# Binder substitutions at a strand edge of replication-associated recombination protein A

The target is replication-associated recombination protein A, and the sequence used may represent a single domain. The site comprises an exposed β-strand edge and the helices and loops around it. Every statement here about structure or binding derives from computational prediction rather than measurement.

Target sequence: MEQTPLAERMRPTALDQLIGQEHLSGPNTFLHKAIKSGSIPSLILWGPPGVGKTTIANIIANEVKAPFYTLSAVSSGVKDIREVIQKAKYQLGVVLFIDEIHRFNKSQQDALLGAVEKGVIRLIGATTENPSFEVNAALLSRCQIFYTQPIG

Starting binder, a 69-residue minibinder: MFEYYVSGKSDSPKKPGDEVYLKLKLKSGKEVEVFVMYFEYKGTKYADVEIFSDEPLEPEDFEDILKQV

Computed backbone of the complex, before any changes:
């Protein structure tokens, strides 16, 4: 009978590799349970710089085995959003990460809303600003908001 | 209805694995419903909190919630 190698049994999961955020991604947390079920909602990660929001989003996409796209609100326009949405229509379970989502204007957020409502994408937005005041109410109603704390 | 999540250190007498439901009044005057799961990480106890609020919350509200749970 072949035994699993010791190194493999001791290997941490991708969630365990999220240094300083085990309180978010630890076993039996709400986030951890959602990821393990494979049925993640659209998320807003709200917190100061340096909490690793992009890293959290990438780990989530890897754990659910989803195609992963990123856009930065500083460098992206409505055209870039529409291009990702068009690609996502021919894929399954696409995750779109948007850094500094609070910098998206109404038109950019409206472009996202349709795709989120139709299930074309799962949105993971990151922001340092309060999303209740910076994200359109319609889009925000489709998201769960995680208030994150700085690492250590 | 807003749905928030926060986790932080806990001084509660609850044990890791315990789950509780609470209605809280915050210093801001807001009222929230919370579901709390307690867990341990590296010898420190944490509260993992799911929050339901009819009003938008501010960072100070999350700090208040974590002190109360």

The binder's first strand pairs with the target through backbone hydrogen bonds to Ile145 and Tyr147. Its third and fourth strands face the target's Glu22–Phe30 stretch, and its helix meets target Trp46 and Tyr147. All substitutions are in the binder, and each round is compared with the current lead, initially the starting design.

## Round 1: Tyr4Val/Pro56Tyr

According to the prediction, Tyr4Val/Pro56Tyr makes the binder far worse at holding the target. In the current lead, Tyr4 in the first strand hydrogen-bonds to target Ser132 and packs against target Ile145, while loop residue Pro56 also touches that serine. Valine lacks tyrosine's reach and hydroxyl, and a ring at 56 adds bulk. The variant cannot be placed confidently, and either change could be responsible.

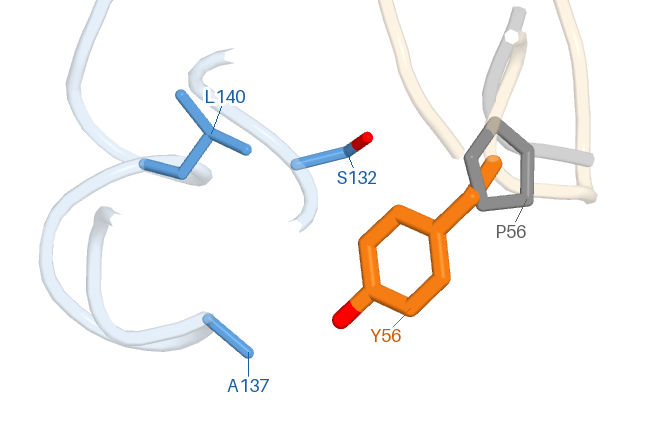
Pro56Tyr near target Ser132, Ala137 and Leu140, with the old side chain gray, the new one orange and target residues blue. The close-ups each come from a single predicted structure, whose polar contacts are dashed; the description keeps to bonds found in a majority of the models.

## Round 2: Tyr5Asp/Ser7Trp

With Tyr5Asp/Ser7Trp, predicted binding deteriorates sharply. Binder Tyr5 sits within the strand pairing and covers target Phe30, Gln144 and Phe146, while binder Ser7 hydrogen-bonds to the backbone of target His23. No reliable complex emerges. Aspartate would put a charge against aromatic rings, and tryptophan may not fit where serine does.

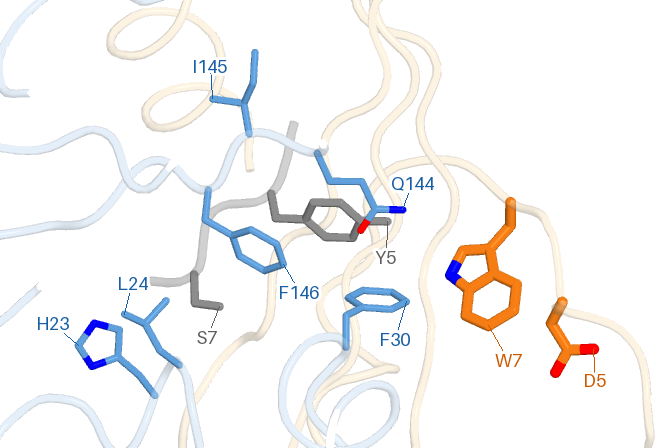
Tyr5Asp/Ser7Trp laid onto the earlier design's pose, with target His23, Phe30, Gln144 and Phe146.

## Round 3: Glu3Arg/Ser7Thr

If Glu3Arg/Ser7Thr were made, binding would be expected to improve. Like the glutamate, Arg3 lies against target Gln144 and pairs with the backbone of target Ile145. Thr7 still touches target His23 but lacks serine's hydrogen bond in this model. Binder Tyr5 gains a hydrogen bond to target Gln144, which may help, though neither substitution can be credited alone. This variant becomes the current lead.

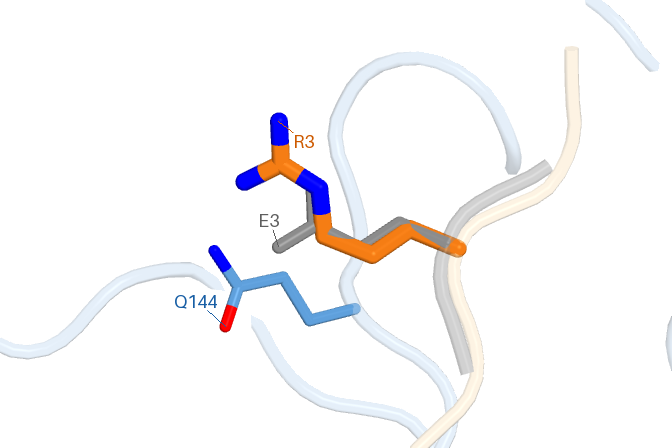
Glu3Arg beside target Gln144.

## Round 4: Lys9Arg/Phe62Gln

Lys9Arg/Phe62Gln is predicted to impair binding severely. Binder Lys9 has no stable target contact, whereas Phe62 in the binder's helix rests against target Trp46 and Tyr147. The variant's binding position is uncertain. The likelier cause is glutamine, a polar and flexible substitute for the ring in this aromatic cluster.

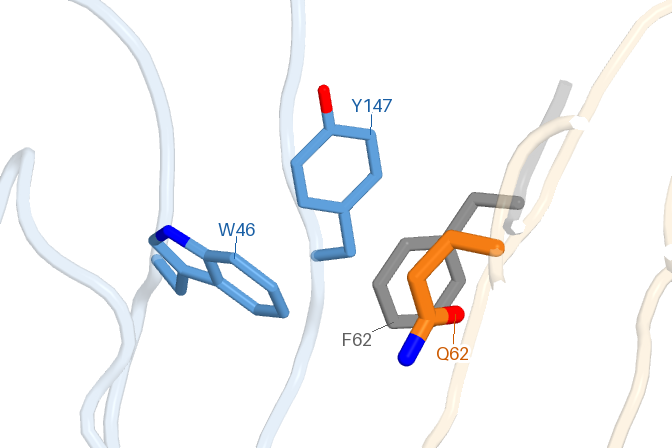
Phe62Gln beside target Trp46 and Tyr147.

## Round 5: Phe2Leu/Pro59Tyr

Phe2Leu/Pro59Tyr yields essentially no change in computed affinity. Leu2, near the start of the first strand, retains contact with target Leu140 but loses target Ser132. Tyr59 in the helix keeps target Tyr147 and loses target Trp46. New packing by binder Val6 and Met37 may offset these losses. The current lead is retained.

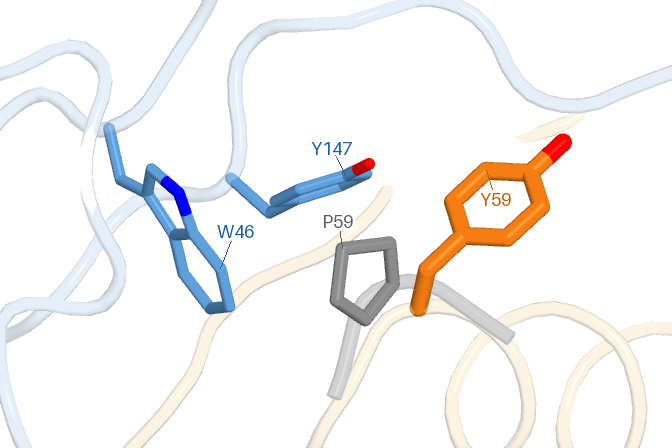
Pro59Tyr with target Trp46 and Tyr147.

## Round 6: Gly8His/Asp48Met

The model indicates that Gly8His/Asp48Met leaves the binder much less able to hold the target. In the fourth strand, Met48 packs against target Asn28, Thr29 and Phe30 but cannot reproduce aspartate's hydrogen bond to the Phe30 backbone. His8 only grazes target Gln149, where glycine had no stable contact. Binder Tyr5 loses its bond to target Gln144, and binder Pro59 loses target Tyr147, suggesting that added bulk at either position shifts the binder.

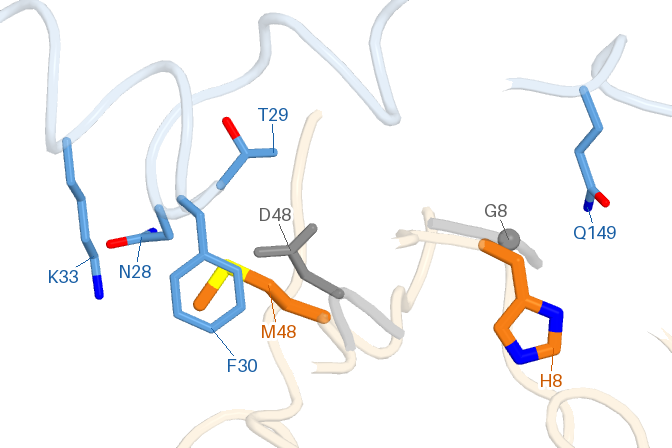
Asp48Met and Gly8His with target Asn28, Thr29, Phe30 and Gln149.

## Round 7: Lys9Tyr/Met37Ile

After Lys9Tyr/Met37Ile, modelled binding remains comparable. Tyr9 reaches target Ile151, and position 37 in the third strand trades target Asn28 for Phe30. Both new contacts pair nonpolar surfaces, yet they bring no net benefit, and neither substitution is kept.

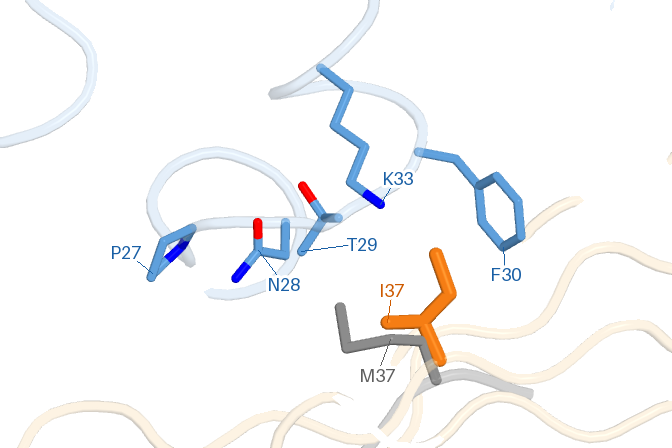
Met37Ile beside target Asn28, Thr29, Phe30 and Lys33.

## Round 8: Tyr5His/Tyr41Leu

Introducing Tyr5His/Tyr41Leu would be expected to strengthen binding. His5 preserves the strand pairing, the packing against target Phe30 and Phe146, and the hydrogen bond to target Gln144. A smaller polar ring thus appears to suit this partly aromatic, partly polar surface. Leu41 in the third strand keeps target Glu22 but loses target Ser25, while binder Phe39 gains contact with target His23. These small shifts do not clearly explain the gain. Both substitutions enter the current lead.

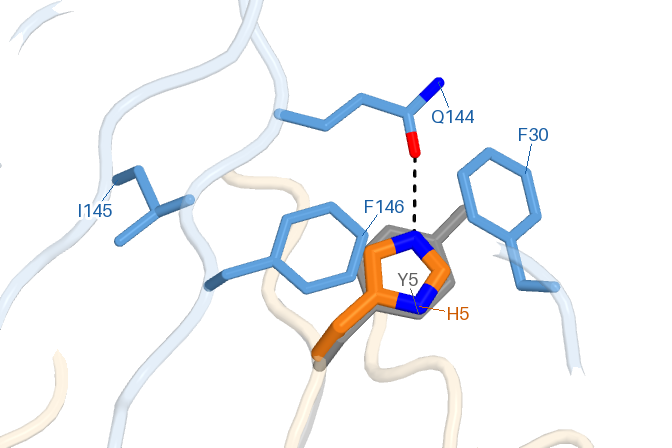
Tyr5His with target Phe30, Gln144, Ile145 and Phe146.

## Round 9: Tyr46Phe/Asp48Asn

Tyr46Phe/Asp48Asn is expected to make little difference to binding. Binder Phe46, lacking the hydroxyl, contacts target Ile151 instead of His23. Asn48 maintains both the packing on target Thr29 and the hydrogen bond to the target Phe30 backbone, so a negative charge seems unnecessary here. The current lead stands.

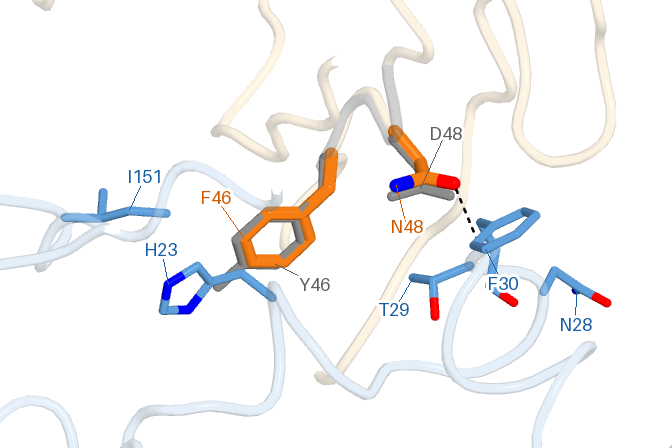
Asp48Asn and Tyr46Phe with target His23, Thr29, Phe30 and Ile151.

## Round 10: Leu57Val/Glu58Arg

For Leu57Val/Glu58Arg, predicted affinity is about the same. Loop position 57 bonds to target Asn130 through its backbone, which valine does as leucine did. Arg58 gives up glutamate's hydrogen bond to that asparagine and instead lies against target Phe133, apparently an even exchange. The pair is not adopted.

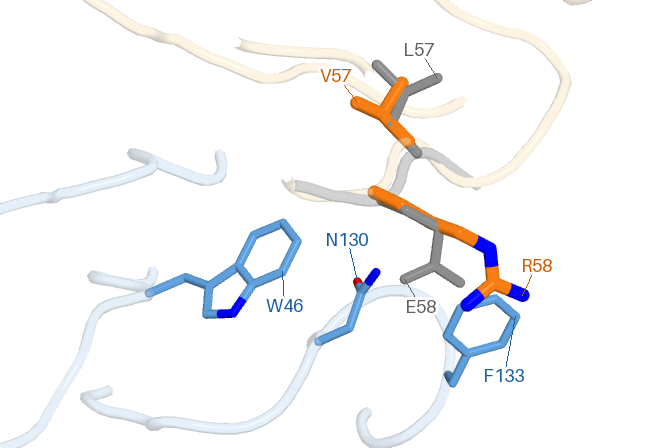
Leu57Val/Glu58Arg near target Trp46, Asn130 and Phe133.

## Round 11: Phe2Gln/Asp48Ser

In the prediction, Phe2Gln/Asp48Ser makes the binder no better or worse at holding the target. Gln2 keeps contact with target Leu140, adds Ile145 and hydrogen-bonds to the target Cys143 backbone. Ser48 scarcely reaches target Thr29 and loses the bond to target Phe30. That bond is either dispensable or compensated by glutamine, so its loss may not explain round 6. The current lead is unchanged.

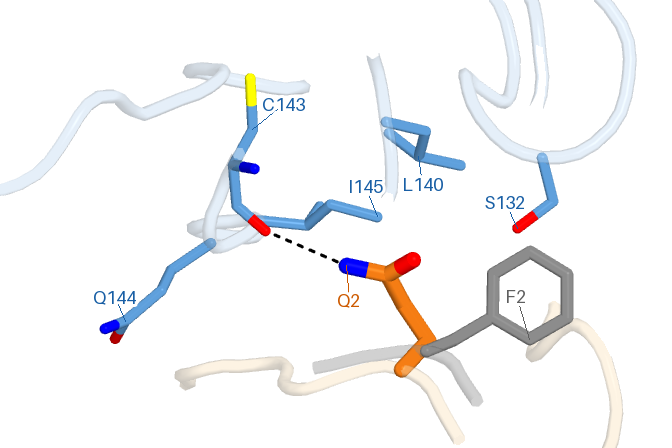
Phe2Gln with target Leu140, Cys143 and Ile145.

## Round 12: Thr7Ser/Leu66Asn

Computed binding stays similar following Thr7Ser/Leu66Asn. Ser7 hydrogen-bonds to the backbone of target His23 and pairs with that of target Ile151. Asn66 in the helix also touches that isoleucine, where leucine had no stable contact. Serine and threonine appear interchangeable, which hints that Arg3 mattered more in round 3, although Asn66 confounds the comparison. Neither change is carried forward.

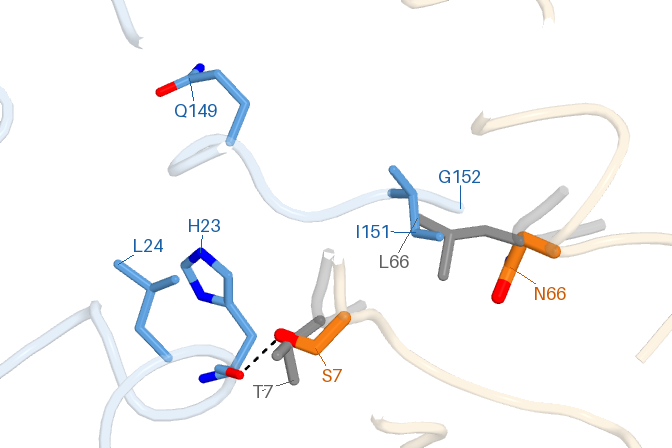
Thr7Ser/Leu66Asn with target His23, Gln149 and Ile151.

## Round 13: Glu50Ser/Pro59Trp

Were Glu50Ser/Pro59Trp made, modelled binding would be largely unaffected. Position 50 in the fourth strand is marginal to the interface with either side chain. Trp59 keeps proline's contacts with target Trp46 and Tyr147 and extends to Ile151. However, binder Thr7 and Tyr46 stop packing on target His23, possibly cancelling any advantage. The current lead remains.

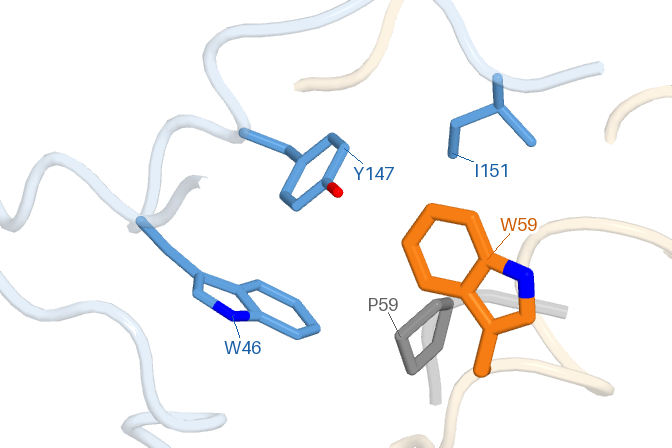
Pro59Trp with target Trp46, Tyr147 and Ile151.

## Round 14: Leu22Lys/Pro56Tyr

Leu22Lys/Pro56Tyr is predicted to improve binding. Binder position 22, in the second strand, has no stable target contact before or after. Tyr56 packs against target Ser132, whereas proline touched target Phe133. Its broad ring may cover this helix better, but an indirect effect of Lys22 cannot be excluded. The variant becomes the current lead.

Since Tyr56 is accommodated here, Tyr4Val is the likelier cause of the decline in round 1. Binder Tyr4 now loses its hydrogen bond to target Ser132, suggesting that its ring matters more than its hydroxyl.

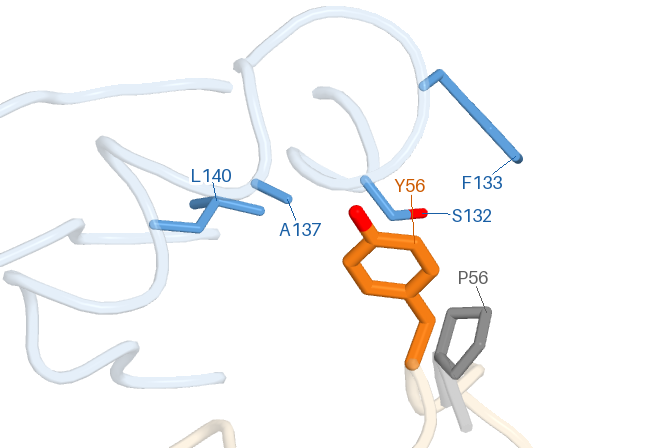
Pro56Tyr with target Ser132, Phe133, Ala137 and Leu140.

## Round 15: Pro59Thr/Glu63Asp

Pro59Thr/Glu63Asp gives a loss in predicted affinity. Thr59 still touches target Trp46 and Tyr147, and helix position 63 merely brushes target Gln149 instead of Ile151. The contacts do not account for the result. Proline, tyrosine and tryptophan at 59 all offer a ring, so small, polar threonine may suit the aromatic patch less well. The pair is dropped.

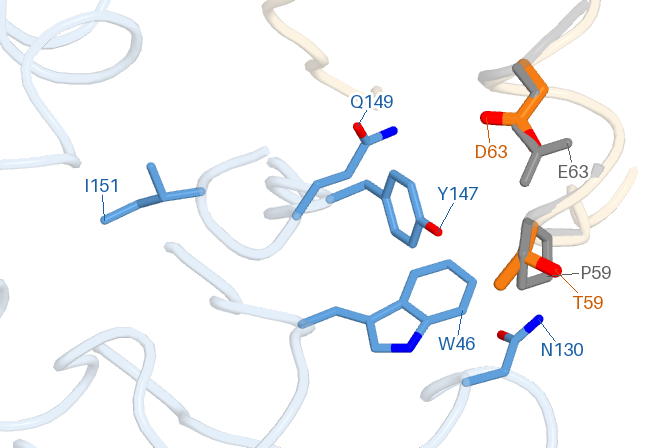
Pro59Thr/Glu63Asp with target Trp46, Tyr147, Gln149 and Ile151.

## Round 16: Thr7Tyr/Glu40Lys

The prediction is that Thr7Tyr/Glu40Lys makes the binder's hold on the target far weaker. In the current lead, Thr7 lies against target His23 and hydrogen-bonds to its backbone, while Glu40 in the third strand hardly reaches target Pro27. The variant has no dependable placement. As with tryptophan in round 2, a large ring at 7 probably crowds the site, though the charge reversal at 40 may contribute. Neither substitution is kept.

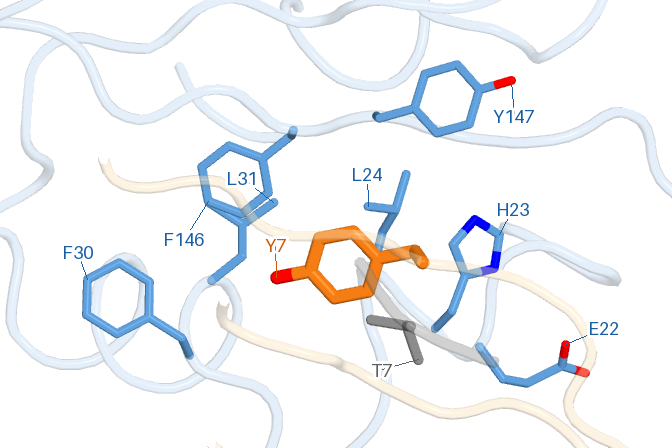
Thr7Tyr among target Glu22, His23, Leu24, Phe30 and Phe146.

## Final design

The best design is the round 14 variant, carrying Glu3Arg/Tyr5His/Ser7Thr/Leu22Lys/Tyr41Leu/Pro56Tyr. It is predicted to bind far better than the starting design, with a confidently modelled interface.

Final sequence: MFRYHVTGKSDSPKKPGDEVYKKLKLKSGKEVEVFVMYFELKGTKYADVEIFSDEYLEPEDFEDILKQV

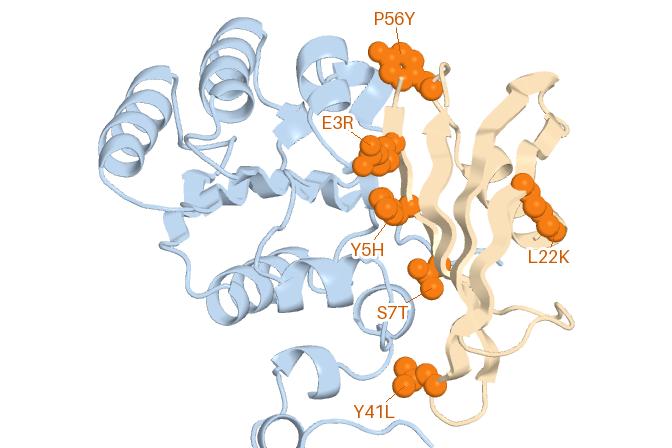
The whole final complex, with the target pale blue, the binder pale orange and side chains that differ from the start as orange spheres.

## What the predictions favor

The predictions favor backbone pairing of binder positions 3 and 5 with target Ile145 and Tyr147. Along this strand, the preferred side chains are arginine at 3, an aromatic ring at 4, a ring that can hydrogen-bond to target Gln144 at 5, and serine or threonine at 7.

In the binder's helix, they favor phenylalanine at 62 and a ring-containing residue at 59, facing target Trp46 and Tyr147. Position 48 suits a short polar residue beside target Thr29 and Phe30. Leu41 and Tyr56 each accompany a predicted gain, while positions 2, 37, 57 and 58 tolerate the alternatives tried.

The choices to avoid appear to be large rings at 7, valine at 4, aspartate at 5, glutamine at 62, added bulk at 8 or 48, and possibly threonine at 59. Because substitutions were made in pairs, each of these assignments remains an inference.